Biochemist: Which surface of the target does this nanobody cover? The target is a bacterial Roadblock/LAMTOR2 domain-containing protein.

Target sequence: MFQAVLKEIVENTEGGIATLLMDFEGIAVDSYSRNGAEFDISTIGAEFSVVLKSIQRAAEMLEAGPTAEVAIQAEKVTTLIRVVNNAYFVAFSMSPDANMGKARYMLRTKVPLLLKELS

Starting nanobody: QVQLVESGGGLVQPGGSLRLSCAASGFTISDAVMTWVRQAPGKGPEWIAVISLSGNTNRTDSTKGRFTISRDNAKNTLYLQMTSLKPEDTALYYCAKRDFKDGGRYYRGPGTQVTVSS

Computed backbone of the complex, before any changes:
């Protein structure tokens, strides 16, 4: 169930590379990578959980409420992270040329399907 | 009834290898996220490797690629292959099943002791 949704996010976003569903302790629930991907998003996923905790601390200082999204736009890879709830997040890595609007749309529409299975 | 029983621990010299096993019953191992966790004396638990629902694996940096998690779905058994063992790997090793529907509760076995010493 989870991998089918994670695959759909990657396959329906031009430039999509990989998705990861992970908890904030760094335990991967599942992931999907496009054939030929050169990196394993699960291997770096634990670092995302640490980064998200630091960002949430800053958000608390701003009284901004819970963090919903983080974008890491780098020279060779863009990663969009969507917080699912207080226990889980999805990381979506893509080419820097990917359509960010489509990427966000896919996360907005598909992440609730993951949350349904997590409840 | 979910049960996990670890085996394969023991005393080994530095540089040696061990293969740990975790026999699972009461559930199908491929339907769960499975992990190996270790706990050294006087320290908190440290997860070391995970295998996802679809079989993708990842592992903690602290083992520097020396440990490999795998599973045999036909035997309903999880494995940890450890190589190039060091004294700092001395710990109680146990496997755990993560249950997502119960708010992230997990089940674990009693563990198997690994001692790396000259």
């Amino acid at each position: 169930m989870f991998q089918a949704v994670l695959k759909e996010i990657v396959e329906n976003t031009e430039g999509g590379i990989a998705t990861l569903l992970m908890d904030f302790e760094g335990i991967a629930v599942d992931s999907y990578s496009r054939n030929g991907a050169e990196f394993d998003i699960s291997t770096i996923g634990a670092e995302f959980s640490v980064v998200l905790k630091s960002i949430q601390r800053a958000a608390e200082m701003l009284e901004a409420g819970p963090t919903a999204e983080v974008a890491i736009q780098a020279e060779k890879v863009t990663t969009l992270i969507r917080v699912v709830n207080n226990a889980y997040f999805v990381a979506f890595s893509m080419s820097p040329d990917a359509n960010m609007g489509k990427a966000r749309y896919m996360l907005r529409t598909k992440v609730p399907l993951l949350l349904k299975e997590l409840s | 009834q979910v049960q996990l029983v670890e085996s394969g621990g023991g005393l080994v010299q530095p540089g040696g290898s061990l293969r740990l096993s975790c026999a699972a019953s009461g559930f199908t191992i491929s339907d769960a996220v499975m992990t190996w966790v270790r706990q050294a004396p006087g320290k908190g638990p440290e997860w070391i490797a995970v295998i996802s629902l679809s079989g993708n694996t990842n592992r903690t940096d602290s083992t520097k690629g020396r440990f490999t998690i795998s599973r045999d779905n036909a035997k309903n058994t999880l494995y940890l292959q450890m190589t190039s063992l060091k004294p700092e790997d001395t710990a109680l090793y146990y496997c755990a099943k993560r249950d997502f529907k119960d708010g992230g509760r997990y089940y674990r076995g009693p563990g198997t002791q690994v001692t790396v010493s000259s």

Structural biologist: It covers a stretch of strand and loop, plus parts of nearby helices, where hydrophobic and acidic side chains lie close together. All structures and binding outcomes here are computational predictions, and none has been measured. Numbering is sequential along each chain and follows no antibody scheme.

Biochemist: With the starting design as the reference, what does p.Val33Ile/p.Phe100Ile do?

Structural biologist: That mutant is inferior by the score. In the reference, Val33 in CDR1 rests against target Val29, and Phe100 in CDR3 against target Val29, Tyr88 and Leu118. The mutant cannot be placed reliably. Reshaping both side chains may spoil their shared hydrophobic fit, but neither can be blamed alone.

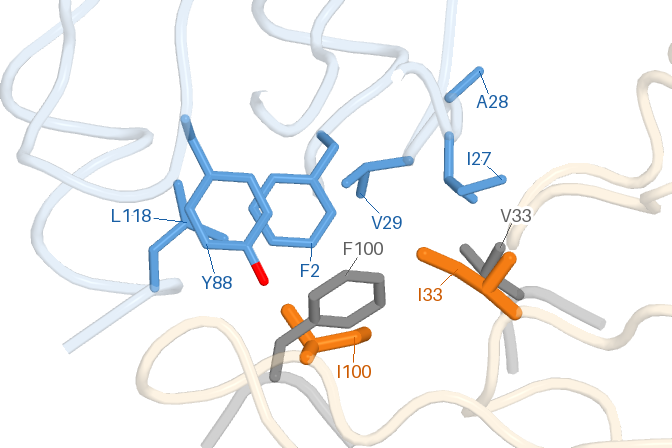
The change p.Val33Ile/p.Phe100Ile near target Val29, Tyr88 and Leu118, with old side chains gray, new ones orange and target residues blue. Only one of the repeated predictions is pictured each time, with dashes for its possible hydrogen bonds; the description keeps to bonds found in a majority of the models.

Biochemist: What about p.Val50Ala, in CDR2?

Structural biologist: It is superior by the score and becomes the reference. Valine lies against target Ile27, which alanine only grazes. Elsewhere, binder Tyr106 gains a hydrogen bond to target Glu25, while binder Ser52 loses one to target Asp30. The smaller side chain may let its neighbors settle differently, though the contacts offer no clear explanation.

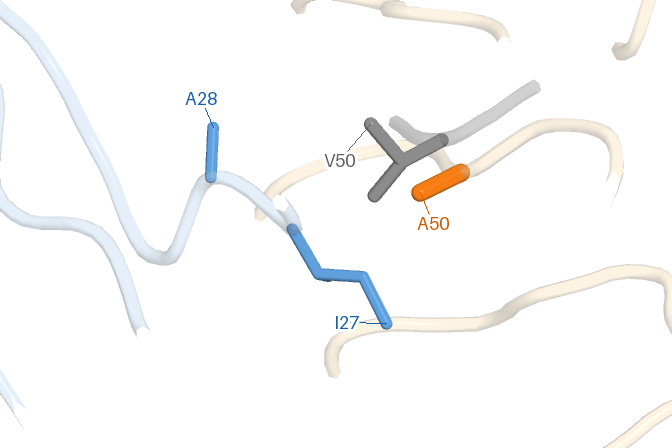
The change p.Val50Ala beside target Ile27 and Ala28.

Biochemist: How does p.Lys101Thr fare in CDR3?

Structural biologist: By the score it is inferior, so lysine stays. Lys101 brushes Ser119, the target's C-terminal residue, whereas threonine makes no lasting contact. A long, positive side chain may suit that end of the target, but so faint a contact is thin evidence.

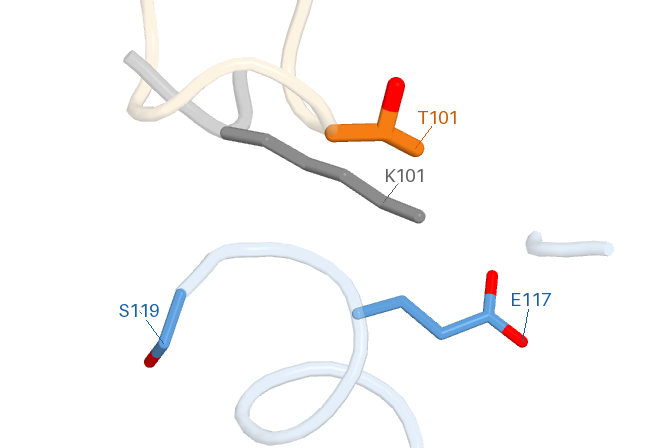
The change p.Lys101Thr with target Glu117 and Ser119.

Biochemist: And p.Ser52Val/p.Phe100Met?

Structural biologist: This one is far inferior by the score. Ser52 in CDR2 skims target Ala28, Val29 and Asp30, and binder Phe100 leans on target Val29 and Leu118. No dependable arrangement emerges for the mutant. Branched valine might fit poorly beside the target strand, or flexible methionine might replace the ring poorly.

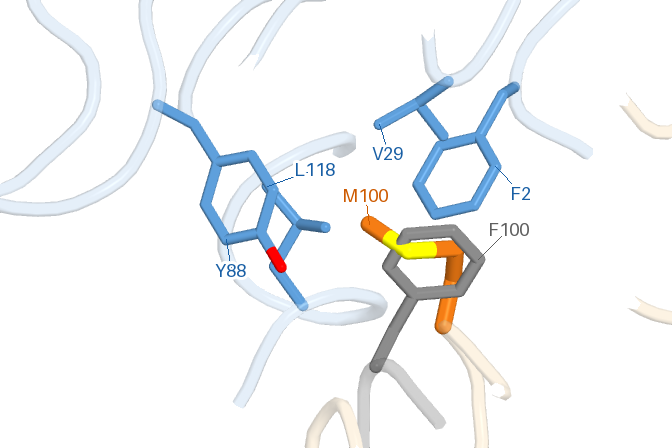
The p.Phe100Met change, overlaid on the reference pose, near target Phe2, Val29, Tyr88 and Leu118.

Biochemist: What happens with p.Ser52Thr/p.Ser54Phe?

Structural biologist: It is far inferior to the reference by the score. Binder Ser54 normally hydrogen-bonds to target Asp30, which a phenylalanine side chain cannot do, and threonine adds a branch where binder Ser52 lightly meets the target. Either could disturb CDR2, but the modelled complex is too uncertain to show new contacts.

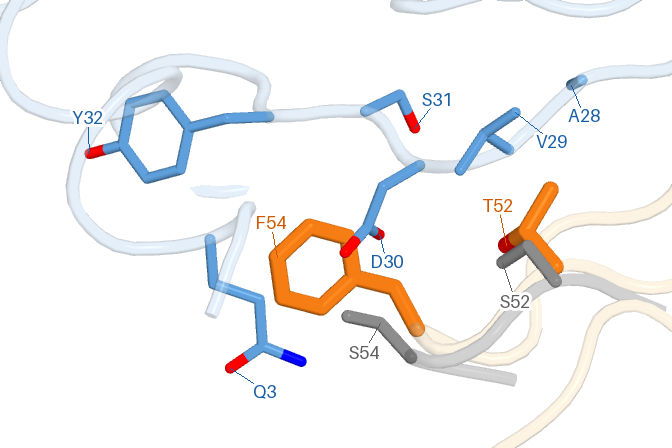
The change p.Ser52Thr/p.Ser54Phe near target Gln3, Ala28, Val29 and Asp30.

Biochemist: What does p.Asn58Asp do in the same loop?

Structural biologist: The mutant is far inferior by the score. Binder Asn58 hydrogen-bonds to the backbone of target Gly26, and with aspartate there is no convincing placement. The shape is similar, so the likely trouble is losing a hydrogen-bond donor and bringing negative charge toward an acidic surface.

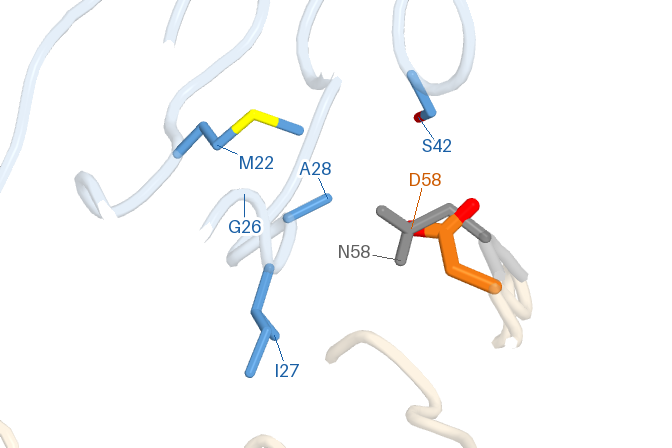
The change p.Asn58Asp near target Gly26, Ile27 and Ser42.

Biochemist: And p.Phe100Ile on its own?

Structural biologist: It is about level by the score, and the reference stands. Isoleucine trades the ring's contacts with target Val29 and Leu118 for one with target Phe2, and its backbone hydrogen-bonds to target Tyr88. The ring therefore seems dispensable. That casts suspicion on p.Val33Ile in the earlier pair, although the reference has changed since.

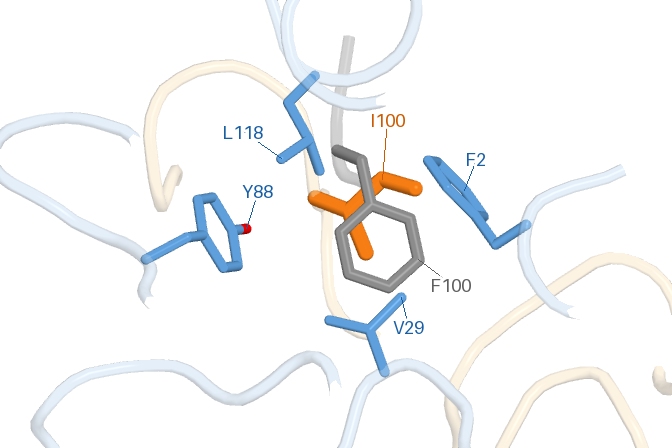
The change p.Phe100Ile among target Phe2, Val29, Tyr88 and Leu118.

Biochemist: How does p.Lys101Arg compare?

Structural biologist: By the score it is roughly equal, so it is not kept. Arginine grazes target Glu117 and Leu118 instead of Ser119. Binder Arg98 gains a salt bridge to target Glu25 as binder Tyr106 loses its hydrogen bond there. Set beside threonine, this suggests that length or positive charge is useful at binder position 101.

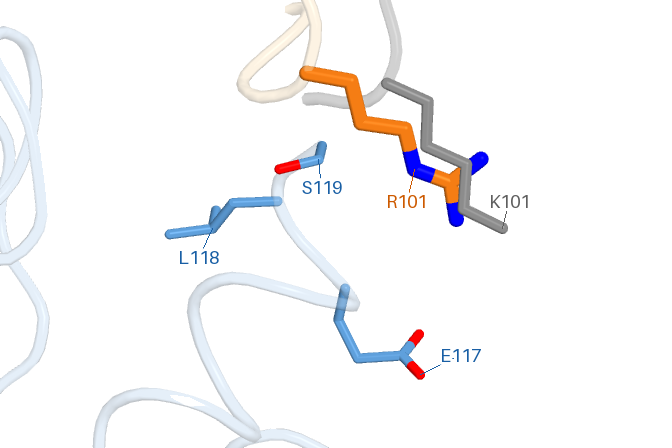
The change p.Lys101Arg beside target Glu117, Leu118 and Ser119.

Biochemist: What comes of p.Ser54Gly/p.Phe100Thr?

Structural biologist: That pair is far inferior by the score. Glycine removes the hydroxyl that bonds to target Asp30, and threonine puts a small polar group where phenylalanine covers target Val29 and Leu118. Two contact points may weaken together, but there is no trustworthy model of the complex to confirm it.

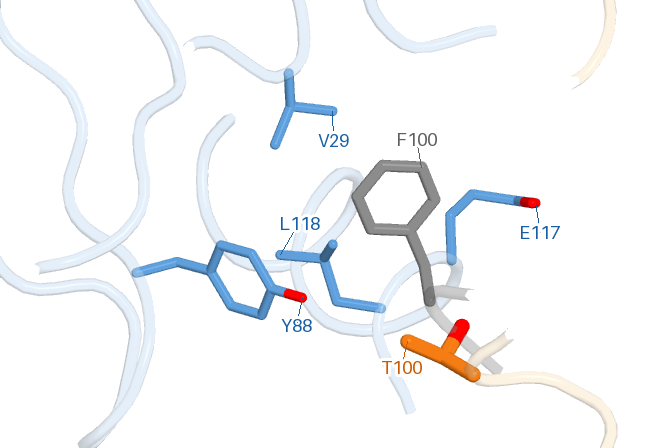
The p.Phe100Thr change, overlaid on the reference pose, near target Val29, Tyr88 and Leu118.

Biochemist: And p.Asp99Val/p.Phe100Leu, both in CDR3?

Structural biologist: Superior by the score, this mutant becomes the reference, with p.Val50Ala retained. Binder Asp99 has no persistent target contact, while valine just reaches target Tyr88. Leucine keeps the contact with target Val29, exchanges target Leu118 for Phe2, and hydrogen-bonds through its backbone to target Tyr88. The gain could reflect leucine's fit, one less negative charge near an acidic target, or both.

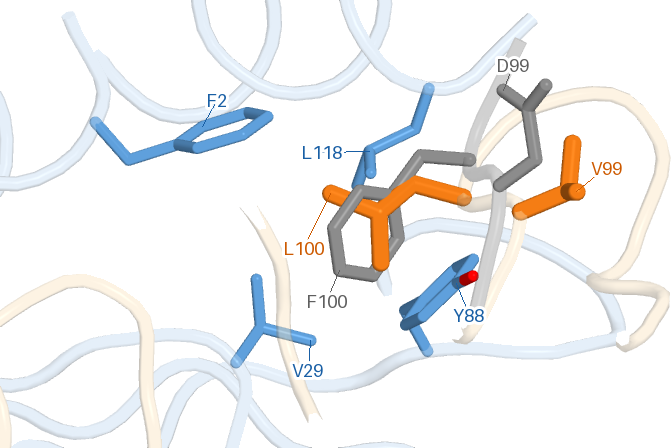
The change p.Asp99Val/p.Phe100Leu with target Phe2, Val29, Tyr88 and Leu118.

Biochemist: Where does p.Ser54Gly/p.Gly104Ala land?

Structural biologist: It about matches the reference by the score and is not carried forward. Binder Ser54 now hydrogen-bonds to target Gln3 and Asp30, and glycine keeps only the backbone bond to Asp30. In CDR3, alanine loses Gly104's faint contact with target Tyr88. The serine hydroxyl appears optional in this setting.

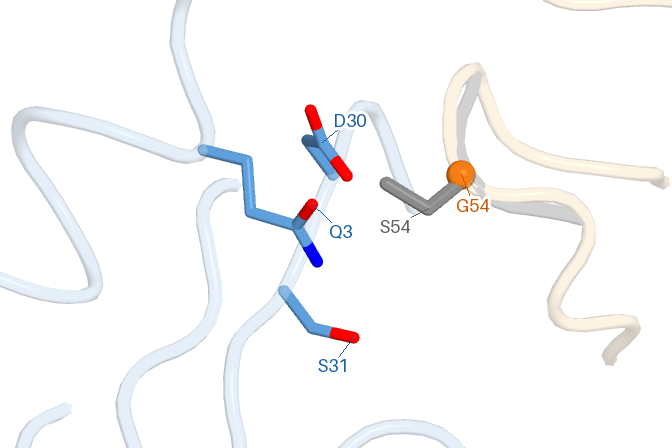
The p.Ser54Gly change beside target Gln3, Asp30 and Ser31.

Biochemist: What about p.Asn56Arg/p.Asn58Arg in CDR2?

Structural biologist: The result is inferior by the score. Binder Asn56 hydrogen-bonds to target Ser31, whereas Arg56 merely brushes target Ser31, Asp40 and Ser42. Binder Arg58 keeps the bond to the target's Gly26 backbone, adds one to its Glu25 backbone, and rests on its Ala46 instead of Ser42. Despite some new packing elsewhere, binder Thr35 and Trp47 lose contacts with the target loop from Glu25 to Ile27, so the long arginines may be displacing them.

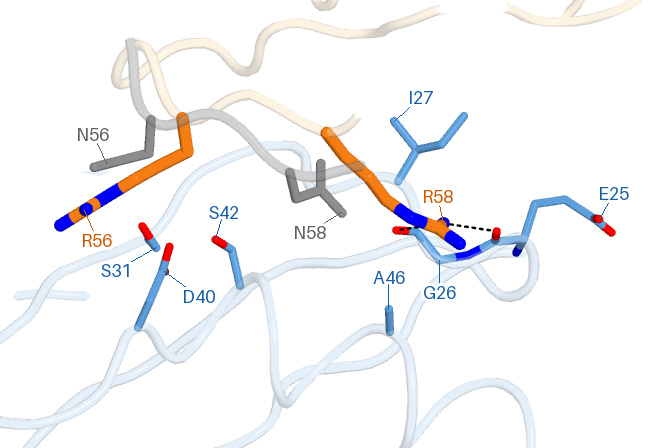
The change p.Asn56Arg/p.Asn58Arg near target Glu25, Gly26, Ser31, Ser42 and Ala46.

Biochemist: How does p.Leu53Ile/p.Arg98Ser turn out?

Structural biologist: By the score, it is far inferior. Leu53 in CDR2 sits against target Phe2 and pairs backbone to backbone with target Val29. Arg98 in CDR3 forms salt bridges with target Asp23 and Glu25. The mutant has no reliable placement. Losing the charge pairing is a plausible cause, but isoleucine could also upset the backbone pairing.

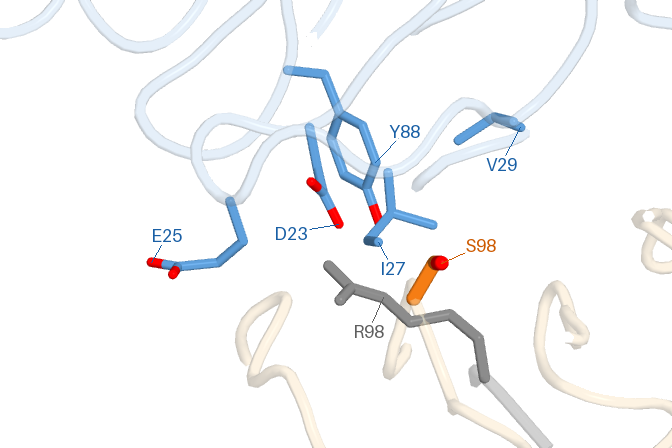
The p.Arg98Ser change near target Asp23, Glu25 and Ile27.

Biochemist: What is the outcome for p.Ser52Tyr/p.Ser54Phe?

Structural biologist: It too is far inferior by the score. Two rings replace binder serines that lie along target Ala28 to Asp30, one of them bonding to target Gln3 and Asp30. The prediction settles on no credible complex, perhaps because CDR2 lacks room there for so much bulk.

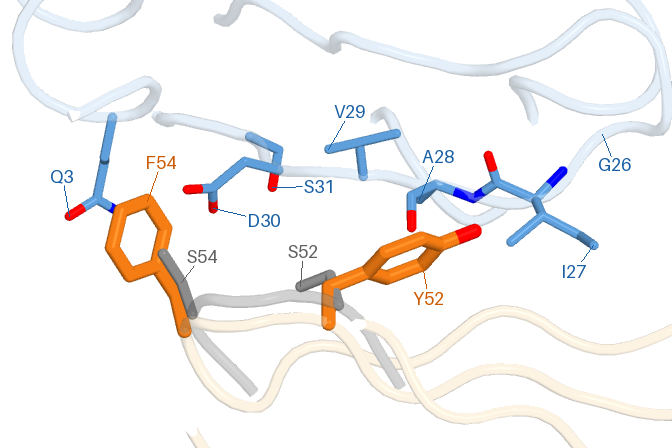
The change p.Ser52Tyr/p.Ser54Phe, overlaid on the reference pose, near target Gln3, Ala28, Val29 and Asp30.

Biochemist: And p.Leu53Ile/p.Arg98Tyr?

Structural biologist: This mutant proves far inferior by the score. Tyrosine is large but cannot reproduce arginine's salt bridges to target Asp23 and Glu25, and the binder's position becomes uncertain. Both mutants that replace binder Arg98 also carry p.Leu53Ile, so the arginine's importance remains an inference.

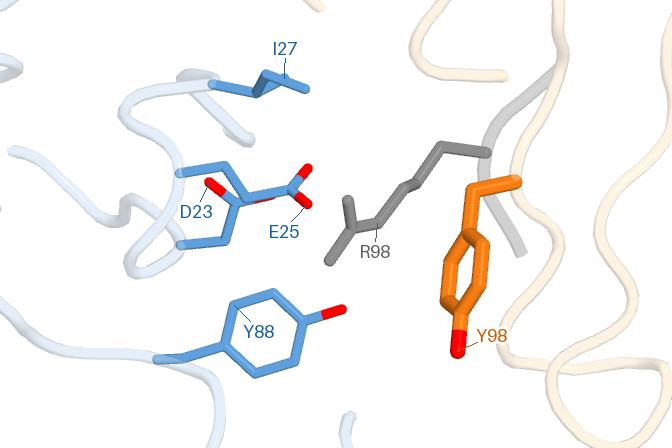
The p.Arg98Tyr change, overlaid on the reference pose, near target Asp23, Glu25 and Tyr88.

Biochemist: What does p.Asn56Ala do?

Structural biologist: It leaves the score about unchanged, and the reference stays. Alanine gives up the hydrogen bond to target Ser31 and only skims that residue and target Ser42. Binder Leu53 gains contact with target Asp30, while binder Ser54 loses its bond to target Gln3. The asparagine's bond seems to contribute little.

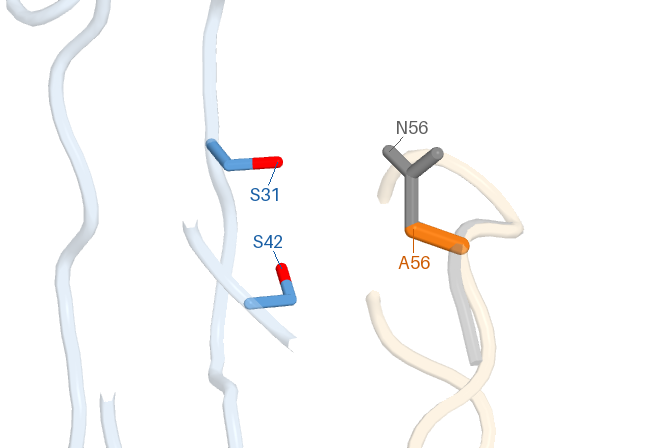
The change p.Asn56Ala beside target Ser31 and Ser42.

Biochemist: How about p.Thr35Tyr, in CDR1?

Structural biologist: That change is far inferior by the score. Threonine rests on target Ile27. Tyrosine keeps that contact and adds hydrogen bonds to target Asp23 and Tyr88, but the binder shifts. Although CDR2 picks up new contacts, framework Trp47 loses its hold on target Glu25 and Gly26, and binder Leu53 loses its backbone pairing with target Val29. The new bonds apparently cannot make up for the displacement.

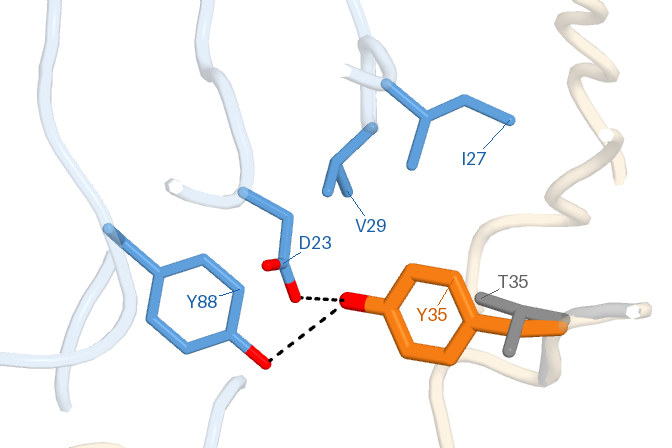
The change p.Thr35Tyr, with the old binder overlaid on the new pose, near target Asp23, Ile27, Val29 and Tyr88.

Biochemist: And p.Ser52Asp/p.Gly103Thr?

Structural biologist: It is superior by the score and becomes the reference. Binder Asp52 sits snugly against target Ala28, Val29 and Asp30, and Thr103 in CDR3 against target Ala87 and Tyr88, all of which the old residues only graze. Binder Ser54 loses its backbone bond to target Asp30, and binder Lys101 its contact with target Ser119. Closer packing may outweigh the like charges of binder Asp52 and target Asp30, but neither change can be credited separately.

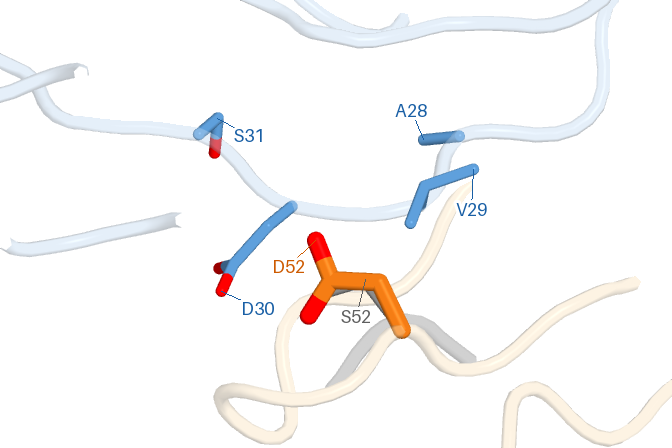
The p.Ser52Asp change beside target Ala28, Val29, Asp30 and Ser31.

Biochemist: Which design is best overall?

Structural biologist: The one carrying p.Val50Ala/p.Ser52Asp/p.Asp99Val/p.Phe100Leu/p.Gly103Thr. It is far superior to the start by the score, and its interface is predicted with confidence.

Final nanobody: QVQLVESGGGLVQPGGSLRLSCAASGFTISDAVMTWVRQAPGKGPEWIAAIDLSGNTNRTDSTKGRFTISRDNAKNTLYLQMTSLKPEDTALYYCAKRVLKDTGRYYRGPGTQVTVSS

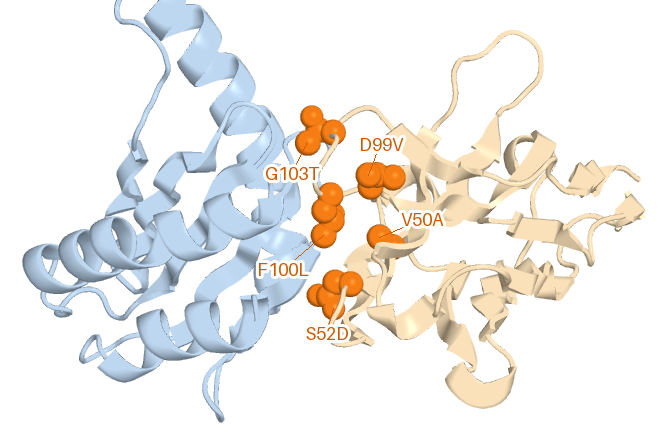
The whole final complex, with the target pale blue, the binder pale orange and side chains that differ from the start as orange spheres.

Biochemist: So what does this target want from a binder?

Structural biologist: The predictions favor hydrophobic cover for target Phe2 and Val29, supplied by binder Val33, Leu53 and Leu100, with no need for a ring at position 100. Around target Ile27 they favor binder Thr35 and Trp47 with a small alanine at position 50. Polar contacts appear to set the alignment: binder Leu53, Trp47 and Asn58 bond to the target backbone, and binder Arg98 pairs with target Asp23. A long, positive residue suits binder position 101. Binder Val99 is supported only together with Leu100, and Asp52 only together with Thr103.

On the binder, the predictions argue against tyrosine at 35, aspartate at 58 and threonine at 101. Less certainly, because the changes come in pairs, they disfavor rings at 52 and 54, valine or threonine at 52, arginines at both 56 and 58, and replacing Leu53 and Arg98 together. They favor a closer fit that preserves the backbone pairing with target Val29 over extra bonds that shift the binder.